# Reading an Interface: A Two-Helix Binder on a Maturase-Specific Domain

The target is a group II intron maturase-specific domain-containing protein from Pseudomonadota; the sequence shown may be one domain of it.

Target sequence: MSPCPNGRPDPGARLAAYKRRIRELTSRVGGRGMQEVVARLRSYVNGWRGYFRLAQTPGIWRRLDEWLRHRLRAIQLKQWKHSHRIYQALLKLGAPAPIARRVAAKRLGWWRNSNRHLKYVLTIAYFDKLGVPRLL

Starting binder sequence: SSAEAKRKFMRQQREIDDRYEEELAEIFQKAEQSLSDEEVDDAMAAALDKFIEEMQKAQAEYLAAQ

Predicted complex (target, then binder):
Amino acid sequence: MSPCPNGRPDPGARLAAYKRRIRELTSRVGGRGMQEVVARLRSYVNGWRGYFRLAQTPGIWRRLDEWLRHRLRAIQLKQWKHSHRIYQALLKLGAPAPIARRVAAKRLGWWRNSNRHLKYVLTIAYFDKLGVPRLL
Amino acid sequence: SSAEAKRKFMRQQREIDDRYEEELAEIFQKAEQSLSDEEVDDAMAAALDKFIEEMQKAQAEYLAAQ
Repeated sequence: MSPCPNGRPDPGARLAAYKRRIRELTSRVGGRGMQEVVARLRSYVNGWRGYFRLAQTPGIWRRLDEWLRHRLRAIQLKQWKHSHRIYQALLKLGAPAPIARRVAAKRLGWWRNSNRHLKYVLTIAYFDKLGVPRLL
Repeated sequence: SSAEAKRKFMRQQREIDDRYEEELAEIFQKAEQSLSDEEVDDAMAAALDKFIEEMQKAQAEYLAAQ
């Protein structure tokens, strides 16, 4: 809930609420499968897209979408769980074997894996095919 | 002038965007082995908050100049 005097929405408070809800929906401790996470995101984000139509800085939308995708890559990596599954899944998605091996070795945290390696395999197109919504 | 205000706003957006990218790079590459995933998650959220705040301020300044 966004605190707003006299009921007027504060754009900063609304964006903070958006980020809080996204963190809840993409919680790594929830144990939900990727399909369940995507279904919940689709409902929420699409509603928020209508609310944000009047924003004059689309750069904010782009960065929120990028942040969401980093969180989803972290979730995907956790849901694959075991090194063998991570390795095989990345190979099937076209990752070079050395990259798939580095990610599967689990020496980096999930966020660093997302930025360094996974964003080039778990691309925008990958998430679009899963039905992940975008603000932009 | 309106054109001058718009040029300033566009420059500010680029500068804010560049600072955000630099902060992200620091979080991801220099976060080192010592940051937990939770600490990175919090740092990412904080970086995004700062980016949004700076963009909203730049937008408000542009609108006030119209």

Every structure and every binding effect described here comes from computation; none has been measured.

## The loop between the helices

Trial 1 makes one mutation, L35Y, in the loop that joins the binder's two helices. L35 has no steady contact with the target. Does a larger, aromatic side chain here change anything?

Predicted binding is essentially unchanged, and the current lead keeps L35. Y35 finds no steady target contact either, which probably explains why the swap matters so little.

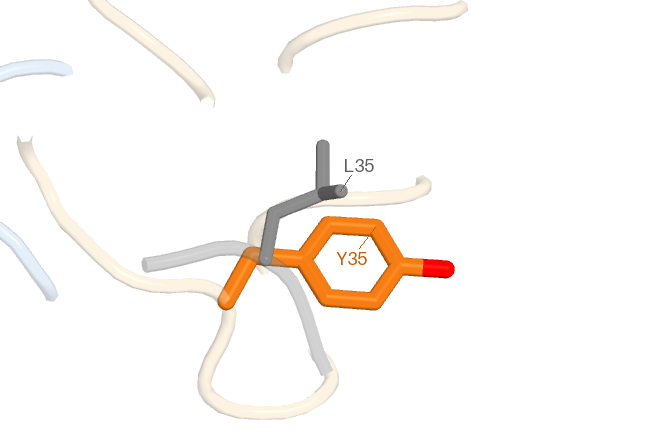
Close-up of L35Y, with the old side chain in gray and the new one in orange; the target's residues are blue in these views, but none is close enough to be drawn here. Throughout, dashed lines are the polar contacts of just the one model drawn; only those that persist from model to model count as bonds in the text.

## The middle of helix 2, by K19, W67 and W111

Trial 2 turns to M44E. M44 sits in the binder's helix 2 and packs against the target's W111. What happens when this greasy side chain is replaced by a negatively charged one?

The mutation is predicted to strengthen binding, and E44 joins the current lead. E44 now packs against the target's W67 and hydrogen-bonds to its H70. Elsewhere, the binder's F28 gives up its packing on W111 and R112 while gaining H70. Since M44E is the only change, the gain belongs to it. A likely reason is that glutamate offers H70 a polar partner, which methionine cannot.

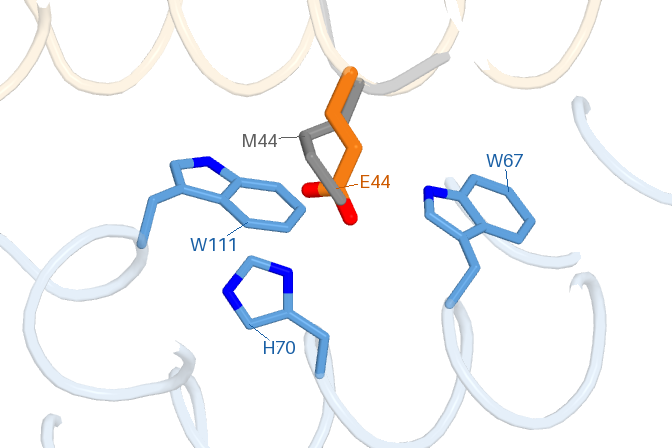
Close-up of M44E, with the target's W67, H70 and W111.

Trial 3 pairs A31D + L48Q. A31, in helix 1, packs on the target's R112 and hydrogen-bonds to it through its own backbone; L48, in helix 2, packs on the target's K19 and W67. Can both positions take a more polar side chain?

Predicted affinity falls sharply, so A31 and L48 stay. D31 makes only slight contact with the target's W111 and R112, and the backbone hydrogen bond is gone. Q48 still packs on K19 and W67, but E44 loses its hydrogen bond to H70. Leucine's greasy side chain probably suits W67 better than a polar amide does, although the pair cannot be separated.

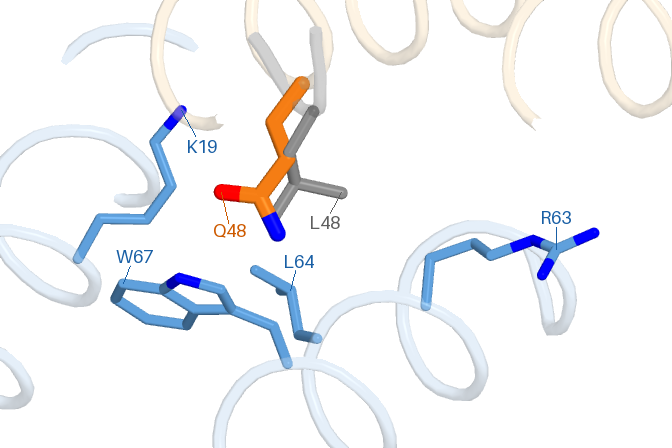
Close-up of L48Q, with the target's K19, R63, L64 and W67.

Trial 4 combines K6F + A45G. K6, in helix 1, has no steady target contact, while A45, in helix 2, packs on the target's R23. What does the interface do with an added aromatic ring at one end and a lost methyl group in the middle?

This pair is predicted to bind more weakly, and neither mutation is kept. F6 touches nothing steadily. G45 swaps its packing on R23 for a backbone hydrogen bond to the target's K19, and D41 gains a backbone hydrogen bond to R23. These contacts do not explain the drop; a greasy ring left without a partner is one possible cost.

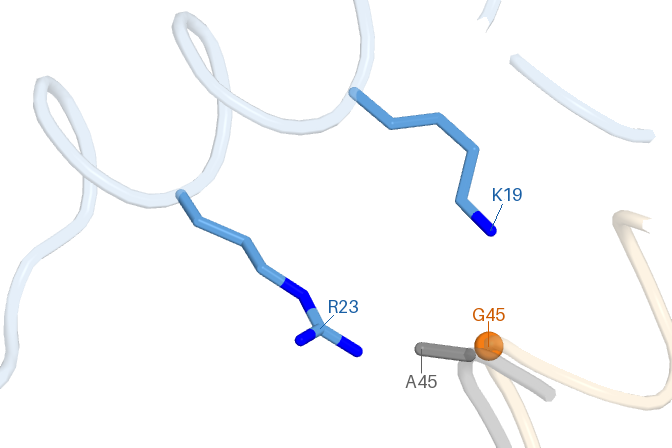
Close-up of A45G, with the target's K19 and R23.

## Both helices, from R63 to T57

Trial 5 changes four residues at once: F9H + D17Q + V40W + F51T. In helix 1, F9 only grazes the target's T57, while D17 forms salt bridges with its R62 and R63. In helix 2, V40 packs on W111 and F51 packs on G59, I60 and R63. Does the binder hold its place with all four replaced?

Predicted binding is heavily reduced, and the current lead stands. The model no longer places the binder reliably, so the new side chains have no contacts worth reading. Losing D17's negative charge opposite two arginines may contribute, but four simultaneous mutations hide the individual effects.

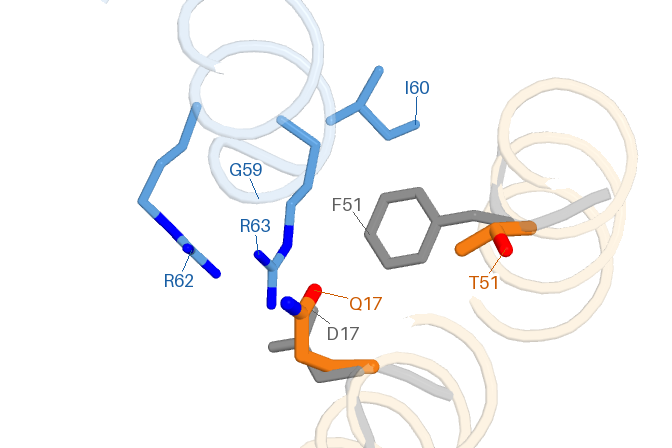
Close-up of D17Q and F51T, with the variant laid onto the earlier design's pose, showing the target's G59, I60, R62 and R63.

Trial 6 tests A45G + Q59Y. A45 packs on the target's R23, and Q59, near the end of helix 2, packs on T57. If A45G returns with a different companion, where does predicted binding go?

It hardly moves, and the current lead remains as it is. Y59 packs on both Q56 and T57 of the target, while G45 only grazes R23 and D42 loses its salt bridge with R23. The broader contact of the tyrosine ring may be offset by what goes missing around R23.

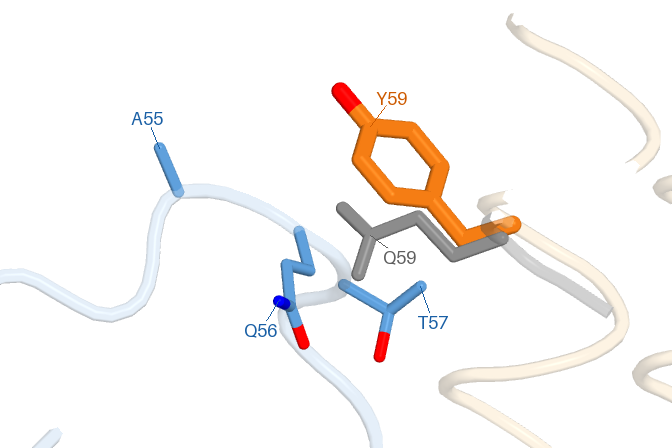
Close-up of Q59Y, with the target's A55, Q56 and T57.

Trial 7 brings together Y20T + E32R + L48F + D49E. On the current lead, Y20 packs on the target's R63, E32 forms a salt bridge with R116, L48 packs on K19 and W67, and D49 forms a salt bridge with K19. Can the interface absorb changes of size and charge at all four?

The group is predicted to bind much more weakly, and none of it is carried forward. The whole binder shifts on the target. F48 reaches I60, R63, L64 and W67, and T20 packs on I60, but R32 and E49 make only slight contact with R112 and K19. D17 also loses its salt bridge with R63. Reversing the charge at position 32, beside the target's R112 and R116, is a plausible part of the cost.

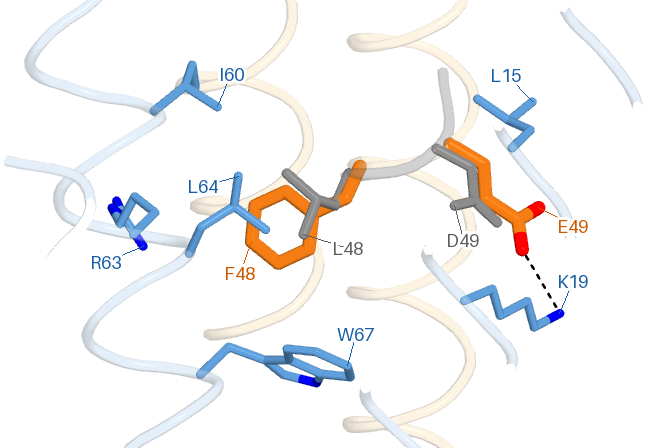
Close-up of L48F and D49E, with the old binder laid onto the new pose, showing the target's L15, K19, I60, R63, L64 and W67.

Trial 8 makes Q56L + Q59Y. Q56, in helix 2, lightly touches the target's P11, G12, L15 and I60; Q59 packs on T57. What do a greasy side chain and an aromatic one do at this end of the helix?

Predicted binding is improved, and both mutations enter the current lead. L56 packs firmly on P11, L15 and I60, and Y59 packs on Q56 and T57. The likely reason is that leucine matches its greasy neighbors better than glutamine. The two mutations arrive together, so neither can claim the gain alone.

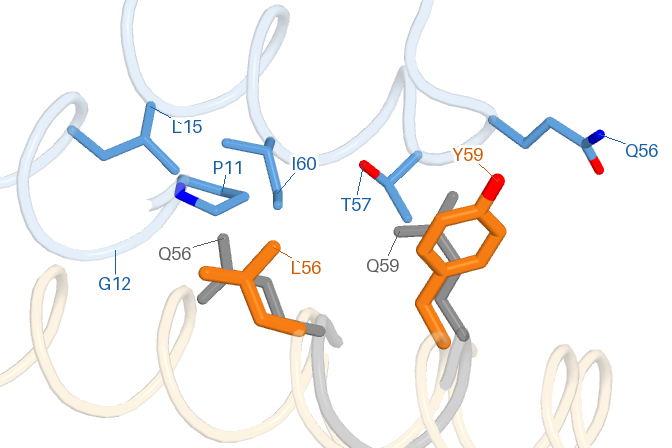
Close-up of Q56L and Q59Y, with the target's P11, G12, L15, Q56, T57 and I60.

## The arginine side of the target

Trial 9 isolates E21S. E21, in helix 1, packs on the target's R63 and forms a salt bridge with it. How much does predicted binding depend on that charge?

Very little, it seems: predicted affinity stays about level, and the current lead keeps E21. S21 still hydrogen-bonds to R63, so a remaining polar link may be enough here.

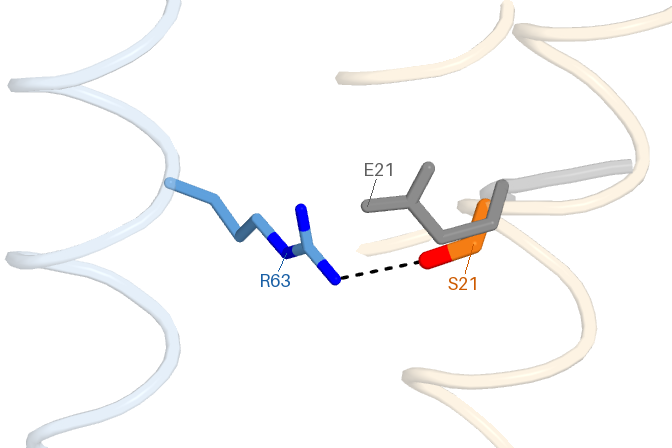
Close-up of E21S, with the target's R63.

Trial 10 applies D17N + D42W + F51L + Y59R. D17 forms salt bridges with the target's R62 and R63, and D42 with R23; F51 packs on G59, I60 and R63, and Y59 on Q56 and T57. What follows when two acids and two aromatic residues are exchanged together?

Predicted affinity falls, and all four mutations are dropped. N17 keeps only a hydrogen bond to R63, W42 packs on R23, L51 packs on R63 alone, and R59 merely brushes Q56 and T57. Giving up two negative charges that face arginines is a likely contributor, though the group cannot be untangled.

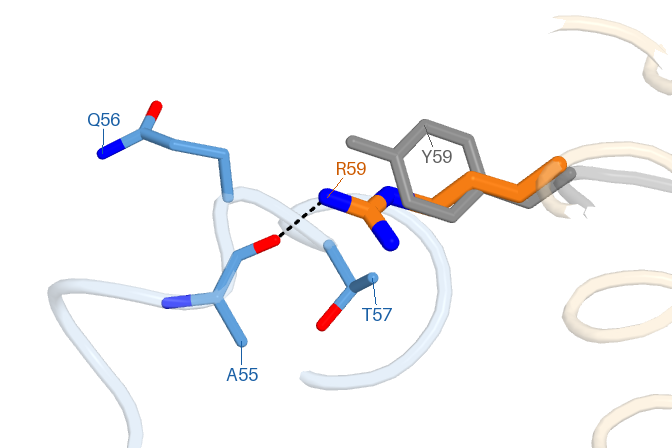
Close-up of Y59R, with the target's A55, Q56 and T57.

Trial 11 makes the single mutation Q29S. Q29, in helix 1, makes only slight contact with the target's R112. Is that touch worth anything?

Apparently not: predicted binding is much the same, and Q29 stays in the current lead. S29 has no steady target contact, which suggests that the original one contributed little.

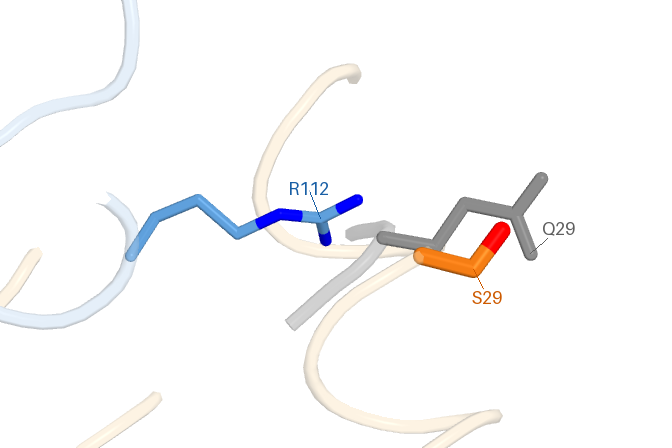
Close-up of Q29S, with the target's R112.

Trial 12 joins D41N + L56M. D41, in helix 2, forms salt bridges with the target's R23 and R71, and L56 packs on P11, L15 and I60. Can asparagine and methionine stand in for residues of similar size?

The pair is predicted to weaken binding, and the current lead is unchanged. M56 packs on the same three target residues as L56 did. N41 packs on W111 and hydrogen-bonds to R71, but it has no salt bridges. The lost charge at position 41 is therefore the likelier cause, though not a proven one.

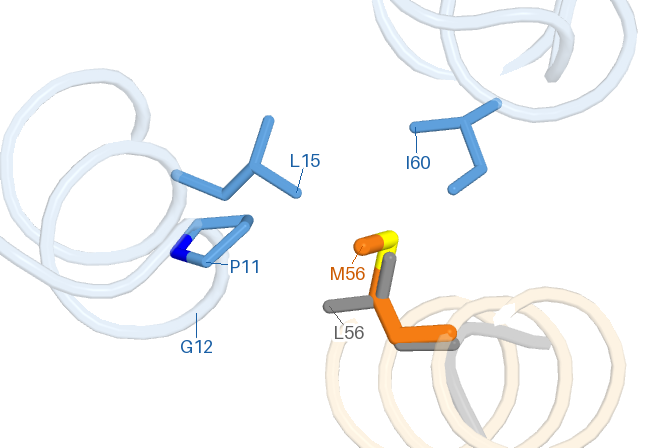
Close-up of L56M, with the target's P11, G12, L15 and I60.

Trial 13 replaces four residues: D17S + V40P + L48M + I52T. D17 forms salt bridges with the target's R62 and R63, V40 packs on W111, L48 on K19 and W67, and I52 on L15 and L64. Does the binder still settle in the same place?

Predicted binding drops steeply, and the current lead survives intact. The model gives no dependable placement, so there are no new contacts to interpret. Putting a polar threonine where isoleucine met L15 and L64 may be one of several costs.

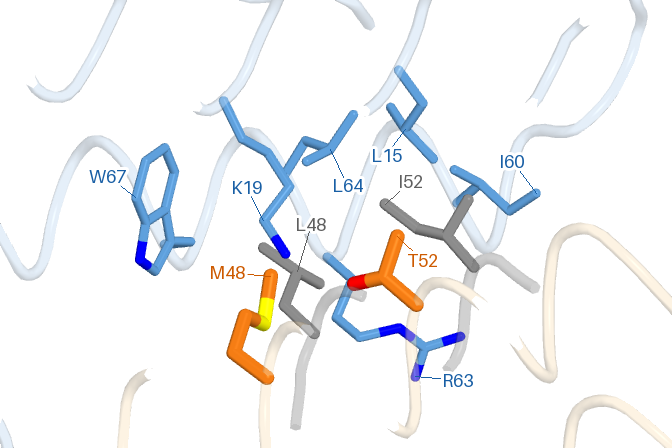
Close-up of L48M and I52T, with the target's L15, K19, I60, R63, L64 and W67.

Trial 14 introduces F9Y + Q29R + A31G + D41E. F9 lightly touches the target's Q56 and T57, Q29 lightly touches R112, A31 has no steady contact in the current lead, and D41 forms salt bridges with R23 and R71. What does this mixed set do?

It is predicted to bind more tightly, and all four mutations are carried forward. The side chain of Y9 hydrogen-bonds to the backbone of the target's Q56, G31 makes a backbone hydrogen bond to R112, and E41 forms salt bridges with R28 and R71 while packing on W111. R29 has no steady contact. There are losses too, including D42's salt bridge with R23. Keeping a negative charge at position 41 among the target's arginines probably helps, but the gain belongs to the set.

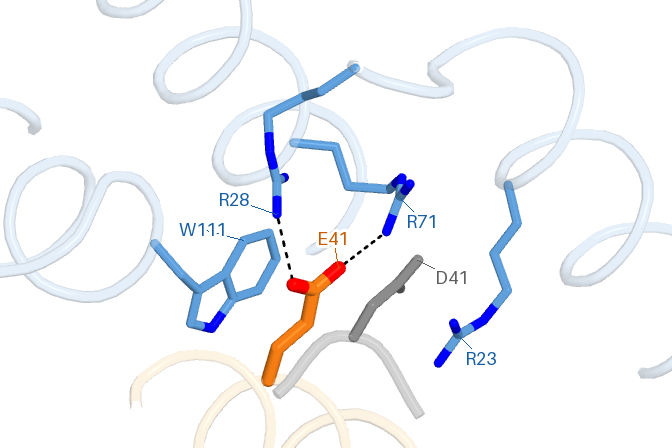
Close-up of D41E, with the target's R23, R28, R71 and W111.

## From the M1 edge back to the center

Trial 15 tries K57Q alone. K57, in helix 2, just touches the target's M1. Does removing its positive charge matter?

Predicted binding holds steady, and K57 remains. Q57 makes no steady contact, so this edge of the interface seems to carry little weight.

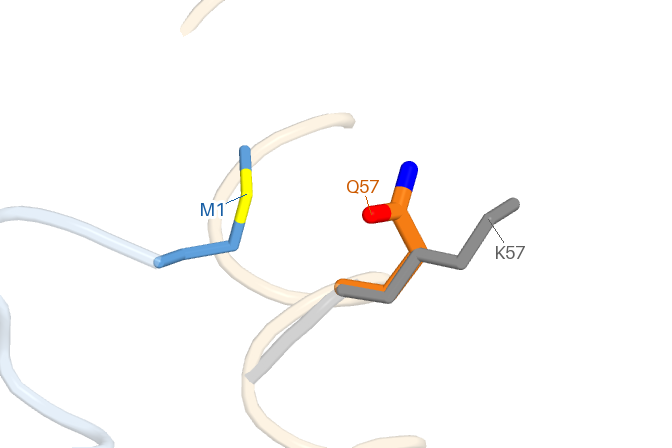
Close-up of K57Q, with the target's M1.

Trial 16 combines E21R + E32L + L35K + E44A. E21 packs on and forms a salt bridge with the target's R63, and E32 forms one with R116. L35 now makes a backbone hydrogen bond to R112, and E44 packs on W111 and hydrogen-bonds to both H70 and W111. How does the interface respond when three glutamates go and two positive charges arrive?

The set is predicted to bind more weakly, and the current lead keeps its four residues. R21 sits close to R63, like charge beside like charge. L32 packs on R112, while K35 and A44 have no steady target contact. The swing in charge near the target's arginines is a reasonable explanation for at least part of the loss.

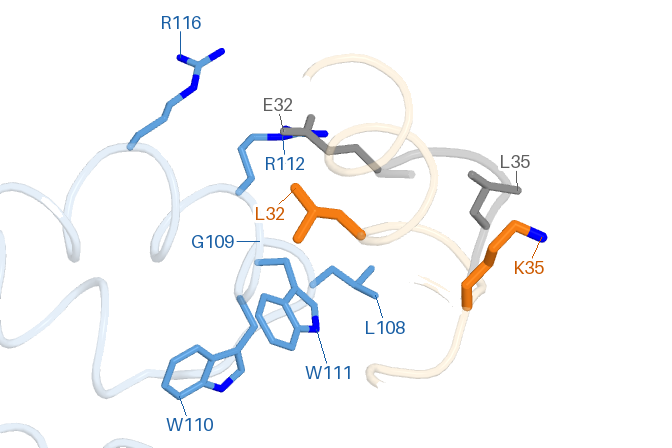
Close-up of E32L and L35K, with the target's L108, G109, W110, W111, R112 and R116.

Trial 17 makes Y20A + A45L + L48S + F51L. Y20 packs on the target's R63, A45 makes a backbone hydrogen bond to K19, L48 packs on K19, R63 and W67, and F51 packs on G59, I60 and R63. Can one added leucine balance three smaller side chains?

Predicted affinity falls a long way, and none of the four is kept. L45 does pack on W67, but S48 has no steady contact, A20 only skims R63, and L51 retains I60 alone. The lost bulk probably outweighs the new packing.

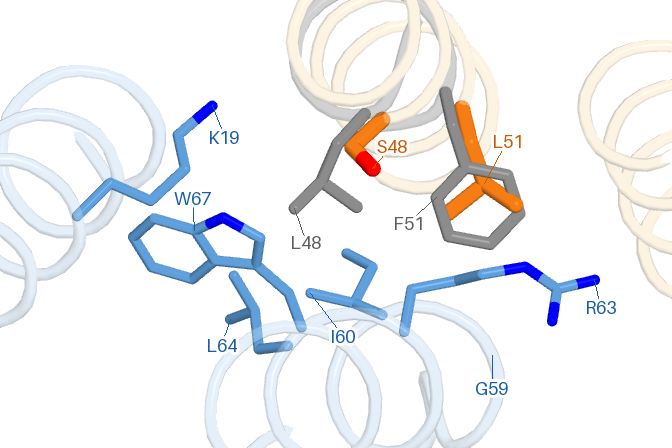
Close-up of F51L and L48S, with the target's K19, G59, I60, R63, L64 and W67.

Trial 18 places two tyrosines, E41Y + L48Y. E41 forms salt bridges with the target's R28 and R71 and packs on W111; L48 packs on K19, R63 and W67. Will aromatic rings serve in both places?

The pair is predicted to bind far more weakly, and both mutations are discarded. The modelled placement is again unreliable, so no new contacts can be described. Removing the negative charge that faces R28 and R71 is one likely cost.

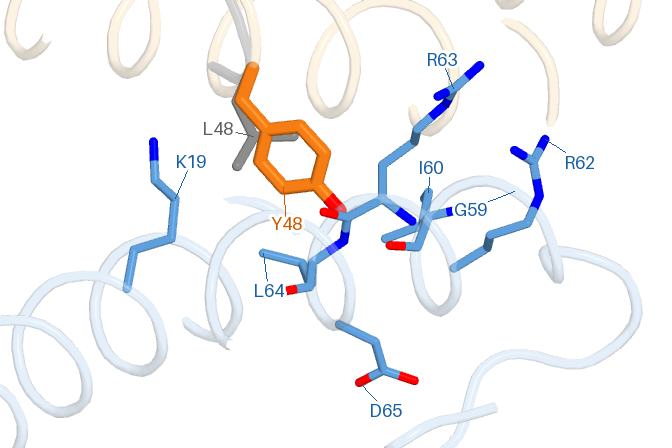
Close-up of L48Y, with the variant laid onto the earlier design's pose, showing the target's K19, G59, I60, R62, R63, L64 and D65.

The overall best is the lead set in trial 14. It carries F9Y + Q29R + A31G + D41E + M44E + Q56L + Q59Y, and it is predicted to bind far more tightly than the starting design.

Final binder sequence: SSAEAKRKYMRQQREIDDRYEEELAEIFRKGEQSLSDEEVEDAEAAALDKFIEEMLKAYAEYLAAQ

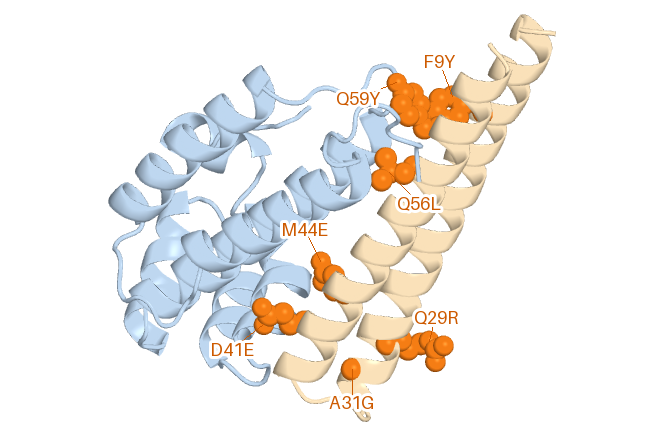
The whole final complex, with the target in pale blue, the binder in pale orange, and the side chains that differ from the start as orange spheres.

## What this target wants from a binder

The predictions favor negative charge facing the target's many arginines. Position 41 is the clearest case: aspartate and glutamate both appear in leads, while asparagine and tyrosine appear only in weaker combinations. D17 and E32 follow the same pattern, since every replacement tried there belongs to a losing group. E21 is more forgiving, because serine alone changes little, but arginine there belongs to a losing set.

At position 44, glutamate is favored over methionine, and this is the one gain that a single mutation isolates. Its partners are polar or aromatic: H70, W67 and W111.

The greasy center favors L48, which meets K19, R63 and W67. Glutamine, phenylalanine, methionine, serine and tyrosine all accompany large predicted losses there, though never alone. Y20 and F51 also look worth keeping for their bulk near R63 and I60, with the same caution. Toward the end of helix 2, leucine at 56 suits P11, L15 and I60, and tyrosine at 59 suits the stretch from L54 to T57; their gain is shared.

Some positions ask for little. L35Y, Q29S and K57Q each leave predicted binding about where it was. A45G remains unresolved, being weaker in one pairing and neutral in another.

What the predictions advise against is placing positive charge close to the target's arginines, trimming or making polar the side chains that meet I60, L64 and W67, and changing several central contacts at once.